# Minibinder design against a gammaproteobacterial RNA-directed RNA polymerase protein

The target is a protein from Gammaproteobacteria annotated as an RNA-directed RNA polymerase, and the sequence used here may be just one domain of it.

Target sequence: MQREFNGLTIECIKGDITDQPDIGVIVNAANKQLKGGGGVDGAIHRAAGSKLVEASRALAPIEAGEAVITPAFDLPNDYVVHCAGPVYSKSQPVAAQLASCYRTAMELAEEENAESIAFPAISAGIYGYPLDEAAEIAVHTVADCAARAQSIQRARFVLFSDDALAAFEQALEKR

Starting binder, 63 residues: MSREERKRFVQRIRRALRERFPDADPDYYFIVSQVVQRRGYDEEGFDEALEVAVEIARELLRR

Predicted structure:
Amino acid sequence: MQREFNGLTIECIKGDITDQPDIGVIVNAANKQLKGGGGVDGAIHRAAGSKLVEASRALAPIEAGEAVITPAFDLPNDYVVHCAGPVYSKSQPVAAQLASCYRTAMELAEEENAESIAFPAISAGIYGYPLDEAAEIAVHTVADCAARAQSIQRARFVLFSDDALAAFEQALEKR
Amino acid sequence: MSREERKRFVQRIRRALRERFPDADPDYYFIVSQVVQRRGYDEEGFDEALEVAVEIARELLRR
């Protein structure tokens, strides 16, 4: 499924974030220490090779809602943006932090003149963010960035599960 | 700092690193420029920023 906002194509697919060879920038669901981990983070580090963690550790630590950019090394992409998504909590400003991840990733990619960017579902796995809420924030934030995008023409949400795909497609339809 | 100002600053650091370390992998120019920018340096402090950048680059290249 895809829609256009101010010349930006936003699309949702089911797939593997490490297998997006047509995308310039991929986004990692990172931890604050930028040291690798499981899930998307582990898959990205395994695919990129050991130079990725060396590079990301030089930029650590970051806080929830922050992001940094590195080369992609052995991945087929040009760059990786490492976002620290919030751990879900009703007592913290987690919605603003999650939105900040997407907004900052768009900004960092634009600074490198990227034409395309791909995102996983940040914070929706073990970080506990309710999937429908996370999808709404992600799609809304990226669509809001479209008016300021100068080089990015395509933003792709790459969802690992059918449930995640459905949630992001629903958010995209409603936007 | 505006996006244009950040772009100019990091590109200026990368060019200076290339002049200083012309045989290094360009990925190191990229990484070091991001470290320096993230530490809060900007065009006003360029000479200090470059001094720090050269030091970081030497450390990374020793590996």

The site has an acidic patch, formed by the target's helical residues E107, E110, E111 and E112, next to a largely nonpolar surface that includes A55, L59, I69, P71, F73 and Y79. Helix 1 of the binder faces the acidic patch, and helix 2 lies across the nonpolar surface.

All structures here are models, and every verdict on binding is a prediction drawn from them, with nothing measured. Each design adds mutations to the best design so far, called the reference, and is compared with it.

## Helices 1 and 2

The first design carries V10K and I31T. The binder's V10, in helix 1, has no steady contact with the target, while I31, in helix 2, rests against the target's A55 and P71. In terms of predicted binding, the pair is a large improvement over the starting binder.

K10 forms salt bridges with the target's E111 and E112, and the smaller T31 keeps only A55. The binder's R3 and R6 now reach E107, and its D25 pairs with the target's K51. Another positive charge facing the acidic patch is a plausible cause, though the mutations are not tested apart. This design becomes the reference.

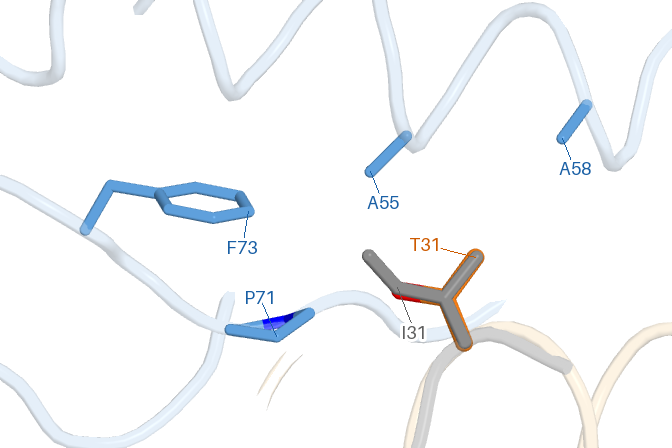
I31T near the target's A55, A58, P71 and F73, with the old side chain in gray, the new one in orange and target residues in blue. In every panel, a dashed line is a polar contact in that particular model; the text goes by what most predictions agree on, which may be fewer bonds.

The next design combines E4R and R6N in helix 1. E4 only grazes the target's Q150, whereas R6 makes salt bridges with E107 and E111. Given these mutations, the binder is expected to bind much worse.

R4 finds no steady partner and N6 merely brushes E111. The binder's R3 also loses E107, Q150 and the backbone of R148. Asparagine is short and neutral, so it probably cannot replace arginine between the glutamates. The reference stays.

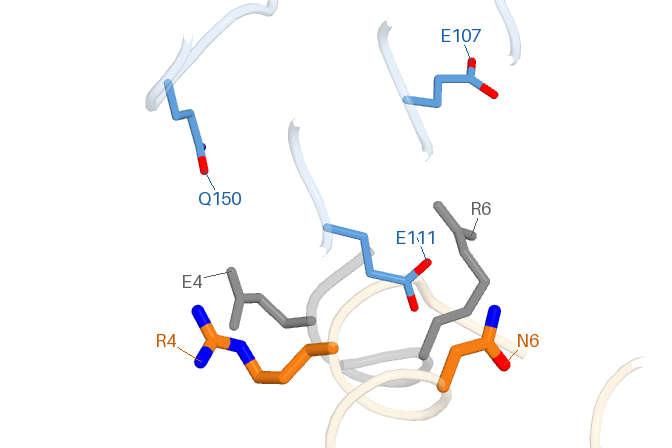
R6N and E4R with the target's E107, E111 and Q150.

Q34E comes with L61I. The binder's Q34, in helix 2, lies against the target's I69 and hydrogen-bonds to E112, while its L61, in helix 3, has no steady contact. The variant is predicted to associate less readily than the reference.

E34 keeps I69 but replaces the hydrogen bond with a negative charge close to E112, and repulsion is a likely cost. I61 stays off the target, and the binder's R3 and R6 lose E107. Neither mutation is kept.

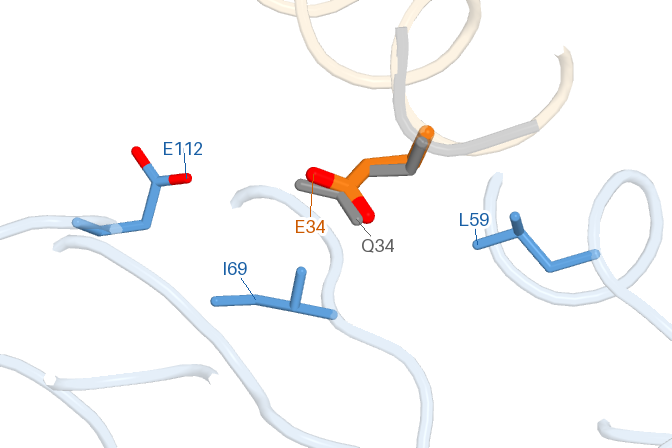
Q34E with the target's L59, I69 and E112.

Q34E is next paired with F30V. The binder's F30 sits centrally in helix 2, touching the target's I69, T70, P71, Y79 and E112. For modelled binding, this is a step backward from the reference.

V30 reaches only P71 and Y79, and E34 again sits near E112, although it adds contact with L59. The outcome resembles that of the previous Q34E design, so a separate cost of the valine is not evident. The reference is unchanged.

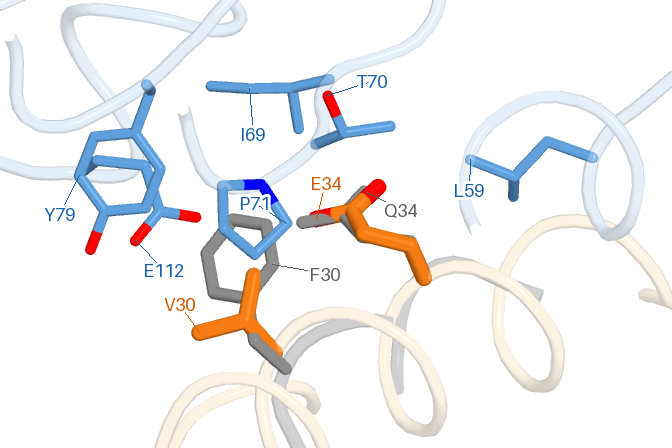
F30V and Q34E with the target's L59, I69, T70, P71, Y79 and E112.

Another design joins F30V to R3K. At the start of helix 1, R3 forms salt bridges with the target's E107 and E110 and hydrogen-bonds to Q150 and the backbone of R148. With this pair, the binder is predicted to bind far worse.

The pose shifts. K3 retains E110 and Q150, V30 touches only Y79 and E112, and the binder's Y28 settles against P71 and F73. Trimming contacts on both helices at once may let the binder slide. Both mutations are dropped.

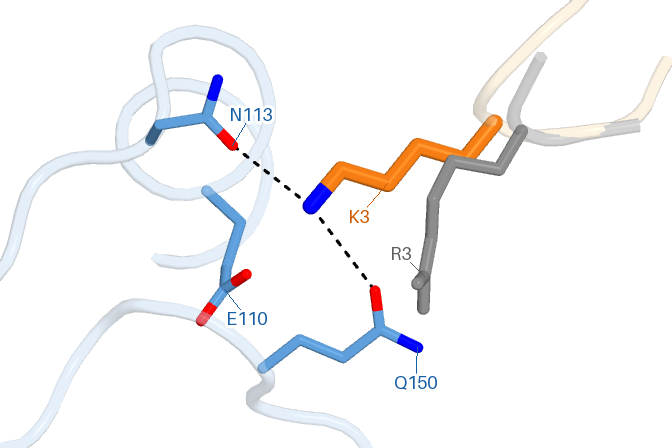
R3K with the target's E110, N113 and Q150, the old binder being laid onto the new pose.

Q34H alters the glutamine that touches the target's I69 and E112, and R63E alters the binder's last residue, which lightly touches E54. This variant is computed to associate much less readily.

H34 keeps I69 without the hydrogen bond to E112, E63 has no steady contact, and the binder's R3 and R6 lose E107. The ring may be unable to place a donor where glutamine does, and a new negative charge may suit this acidic target poorly. The reference holds.

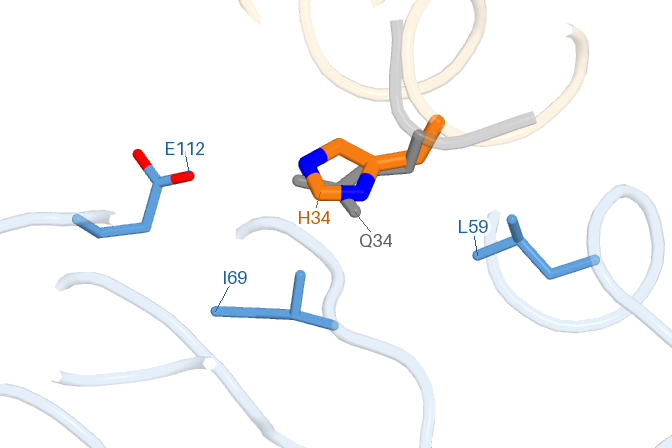
Q34H with the target's L59, I69 and E112.

## Around the acidic patch

E4V and K7S both fall in helix 1. E4 is marginal at the target's Q150, while K7 lies along E111 and hydrogen-bonds to N113. In predicted binding, the pair is a large step backward.

V4 makes no steady contact, and S7 scarcely reaches E111 and loses N113. The binder's R3 and R6 again let go of E107. Serine probably lacks both the reach and the charge this position uses. Neither mutation is carried forward.

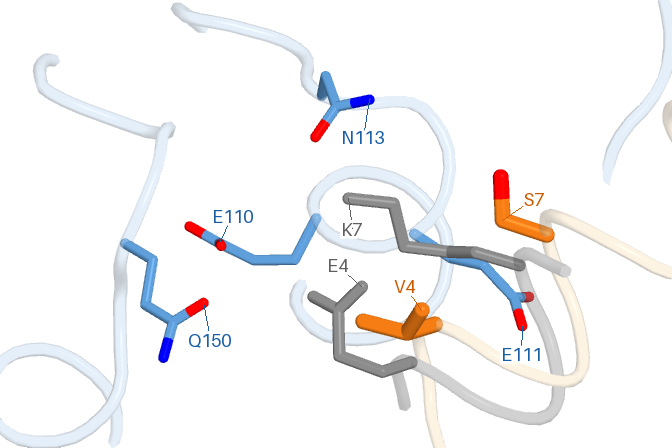
K7S and E4V with the target's E110, E111, N113 and Q150.

R6L and K7R change neighbors that both contact the target's E111, with R6 also bridging to E107 and K7 bonding to N113. A binder given both is expected to bind much worse.

L6 has no steady contact, R7 only skims E111 and N113, and the binder's R14 loses its salt bridge to E112. Leucine offers glutamates no charge, and arginine does not reproduce the lysine's contacts despite its matching charge. The reference stays.

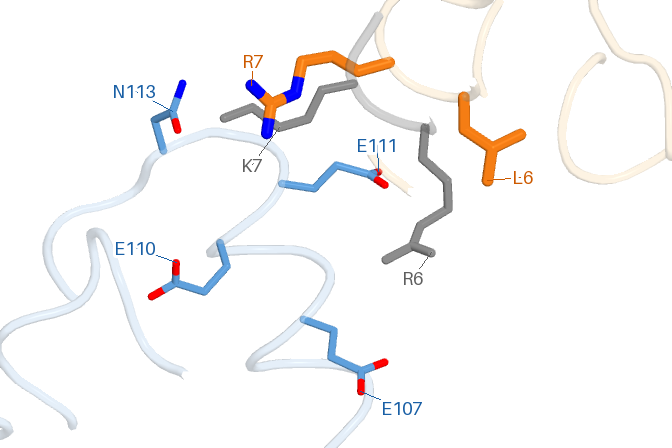
K7R and R6L with the target's E107, E110, E111 and N113.

R6M again replaces the partner of the target's E107 and E111, this time with D25E, in a binder loop where the aspartate pairs with the target's K51. The variant is predicted to associate far less readily.

M6 makes no steady contact, E25 hardly meets K51, and the binder's R3 loses E110. Methionine is long and flexible, which suggests that length without charge is not enough at position 6, though the weakened K51 contact may contribute. The design is set aside.

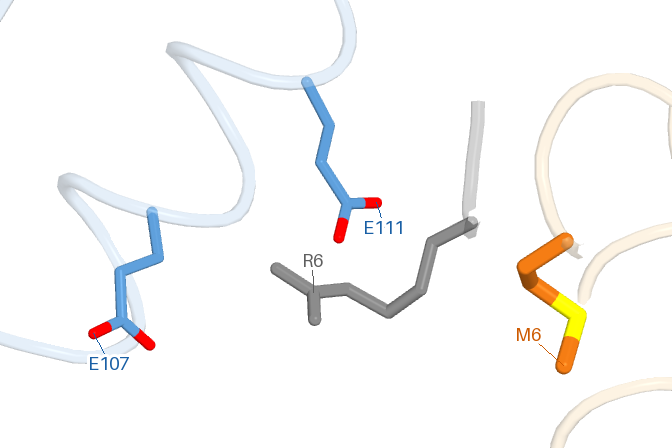
R6M with the target's E107 and E111.

R3Y replaces the arginine linking the target's E107, E110, R148 and Q150, and R63K replaces the one that grazes E54. In terms of computed binding, this is a step down from the reference.

Y3 lies against E107 and E111 with none of the former salt bridges or hydrogen bonds, K63 has no steady contact, and the binder's R6 loses E107. The lost polar contacts may matter, but either mutation could be responsible. Neither is kept.

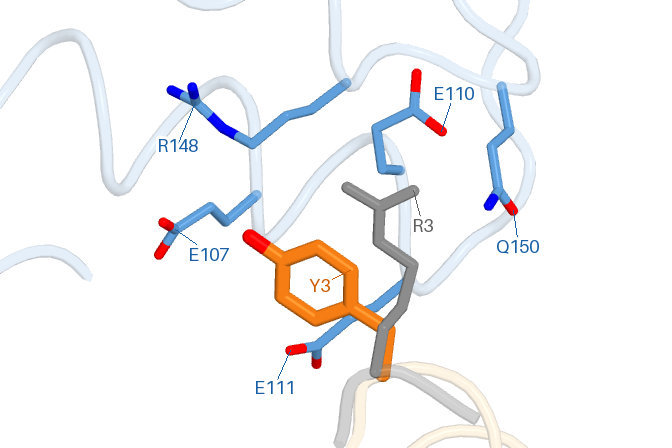
R3Y with the target's E107, E110, E111, R148 and Q150.

## Around P71 and Y79

F30V, at the ring spanning the target's I69 to P71, Y79 and E112, now comes with A57V, at a helix 3 position with no steady target contact. Given these, the binder is predicted to bind much worse.

V30 holds only P71 and Y79, and V57 stays off the target. Along helix 2, Q34 trades E112 for the backbone of I69, V35 loses A58, and R38 loses the target's P61. Helix 2 seems to sit differently, perhaps because of the smaller side chain or because V57 disturbs the binder's own packing. The reference is retained.

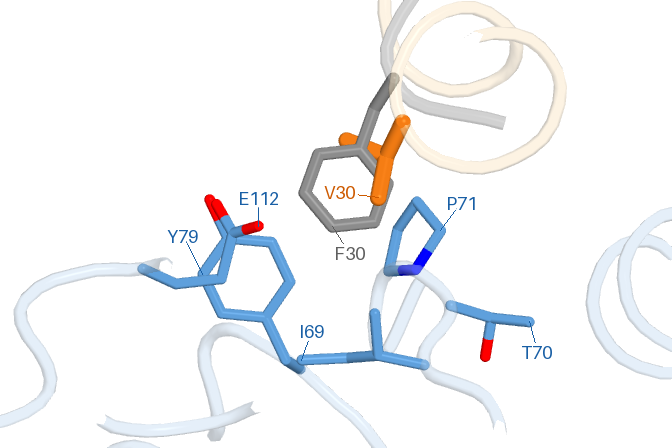
F30V with the target's I69, T70, P71, Y79 and E112.

F30Q changes the same ring, together with E4R at the glutamate that brushes the target's Q150. The variant is expected to associate far less readily.

The model gives no reliable placement of the binder, so new contacts cannot be described. A polar amide may suit this mostly nonpolar spot poorly, but E4R also appears in an earlier design that fares badly. Both are discarded.

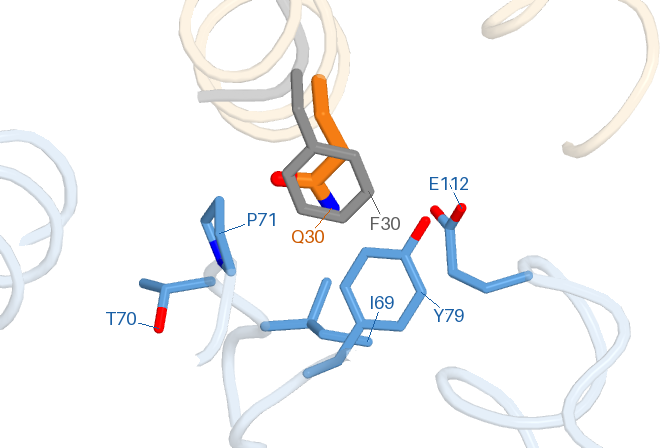
F30Q with the target's I69, T70, P71, Y79 and E112.

E4L is combined with D27R. E4 has only its light touch on the target's Q150, and D27, in helix 2, rests against P71 and F73. For predicted binding, the pair is a large setback.

R27 keeps those contacts and adds a hydrogen bond to the backbone of F73, but brings positive charge near the target's K51. L4 has no steady contact, and the binder's R3 and R6 lose E107. Repulsion from K51 is one possible cause, and the loss of E4 is another. The reference stands.

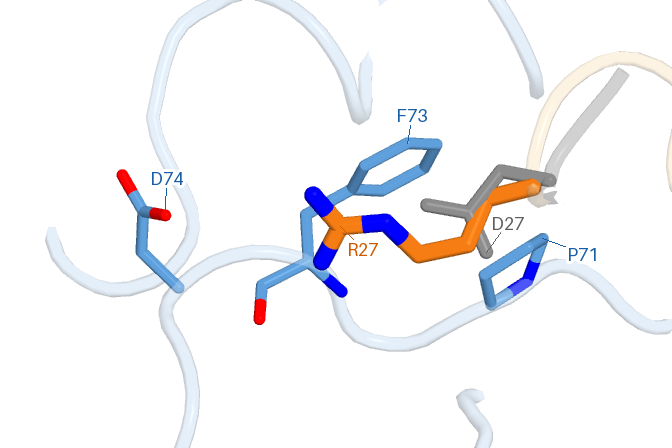
D27R with the target's P71, F73 and D74.

## The ends of the interface

E4S and R6H replace the residue grazing the target's Q150 and the arginine bridging E107 and E111. With them, the binder is expected to bind far worse.

Neither new side chain has a steady contact, and the binder's R3 loses E107, R148 and Q150. Histidine is shorter than arginine and mostly neutral, which fits the other results at position 6. Every design that changes E4 also fares badly, so it may help organize helix 1, but it is never changed alone. Neither mutation is kept.

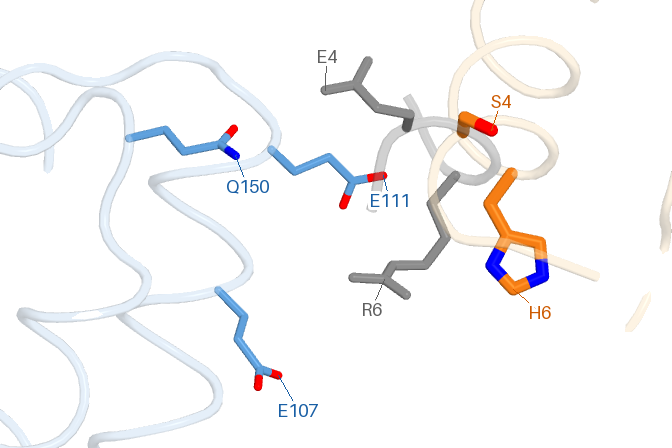
R6H and E4S with the target's E107, E111 and Q150.

R3L and R38K sit at opposite ends of the interface. R3 contacts the target's E107, E110, R148 and Q150. R38, in helix 2, hydrogen-bonds to the backbone of L59 and P61, lies against I62 and V68, and pairs with E66. The variant is predicted to associate about as readily as the reference.

L3 touches only E111. K38 keeps the backbone bonds and V68, and rests on L59, but loses I62 and E66. The binder's Q37 gains a hydrogen bond to E111, which may offset some of this. R3's polar contacts thus appear dispensable in at least one setting. The reference is unchanged.

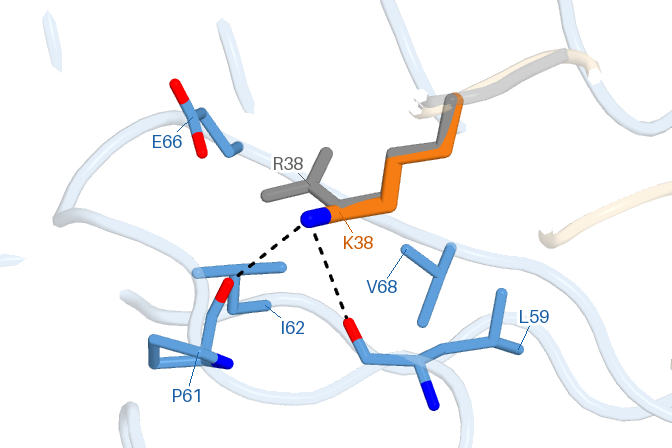
R38K with the target's L59, P61, I62, E66 and V68.

## The binder's body and helix 2

R12H lies in helix 1 and D42S in a loop, and neither original residue steadily contacts the target. In terms of modelled binding, the pair is an improvement over the reference.

H12 and S42 make no steady contact either, so the contacts do not explain the gain. An effect on the binder's own fold is possible. This design becomes the reference.

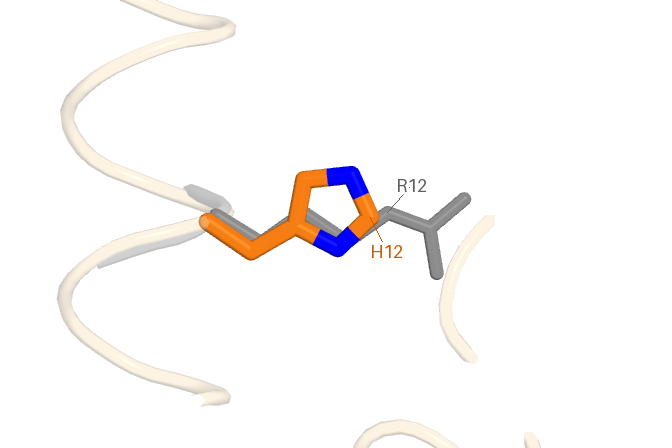
R12H, with no target residue close enough to be drawn.

Y29L and Q34V are both in helix 2. Y29 has no steady target contact, while Q34 touches the target's I69 and bonds to E112. Given this pair, the binder is predicted to bind worse.

L29 stays off the target, and V34 lies against L59 and I69 but cannot hydrogen-bond to E112. The binder's Y28 gains K51 and E54, while R3 and R6 lose E107. As with the other replacements of Q34, the missing hydrogen bond may contribute. The reference stays.

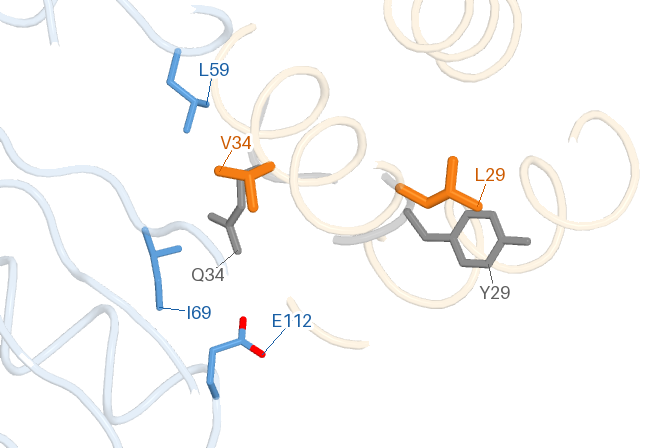
Q34V and Y29L with the target's L59, I69 and E112.

F30V is combined with V52A. F30 covers the target's I69, T70, P71, Y79 and E112, and V52, in helix 3, has no steady target contact. The variant is computed to associate about as readily as the reference.

V30 keeps I69, Y79 and E112, and A52 stays off the target. The binder's K10, Y28 and T31 gain contact with E111, F73 and L59 respectively, while Q34 loses its bond to E112. These shifts may compensate, so the cost of valine at position 30 seems to depend on the rest of the binder. The reference is retained.

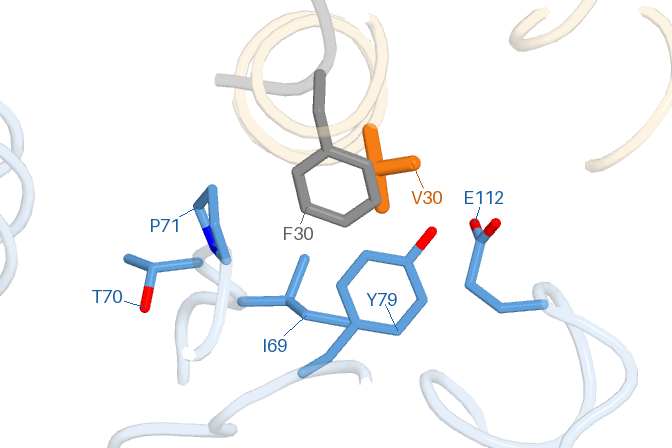
F30V with the target's I69, T70, P71, Y79 and E112.

## The whole interface

The best design carries V10K, R12H, I31T and D42S. It is predicted to bind far better than the starting binder, and its interface is modelled with confidence.

Final sequence: MSREERKRFKQHIRRALRERFPDADPDYYFTVSQVVQRRGYSEEGFDEALEVAVEIARELLRR

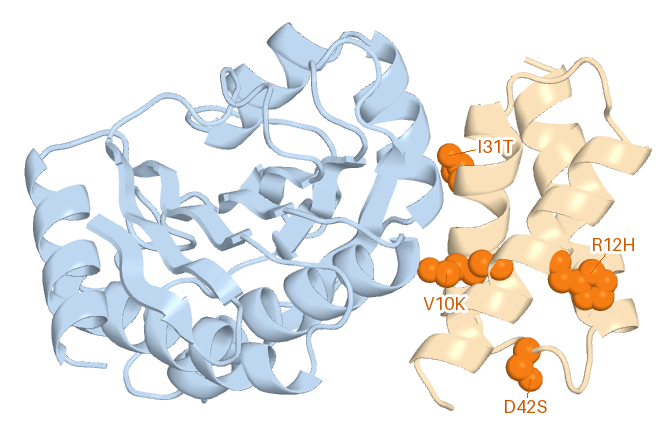
The final complex, with the target in pale blue, the binder in pale orange and side chains that differ from the start as orange spheres.

The predictions favor long, positively charged side chains on helix 1, with the binder's R3, R6, K7, K10 and R14 facing the target's E107 and E110 to E112. The case is strongest for R6, since every design with a neutral replacement fares much worse. K7 and E4 are also best left alone, while position 3 can tolerate leucine alongside R38K.

On helix 2, they favor F30 over the target's I69, P71 and Y79, with valine tolerated in only one setting. D27 suits the spot by P71 and F73, T31 and V35 cover A55, A58 and L59, and glutamine at 34 both touches I69 and bonds to E112. Position 38 takes a long basic residue that reaches the backbone of the target's P61. The changes to avoid are those that strip charge from the contact face of helix 1, put an acid beside the target's E112 or a base beside its K51, or make position 30 polar. Because mutations are always made in pairs, each of these preferences is an inference.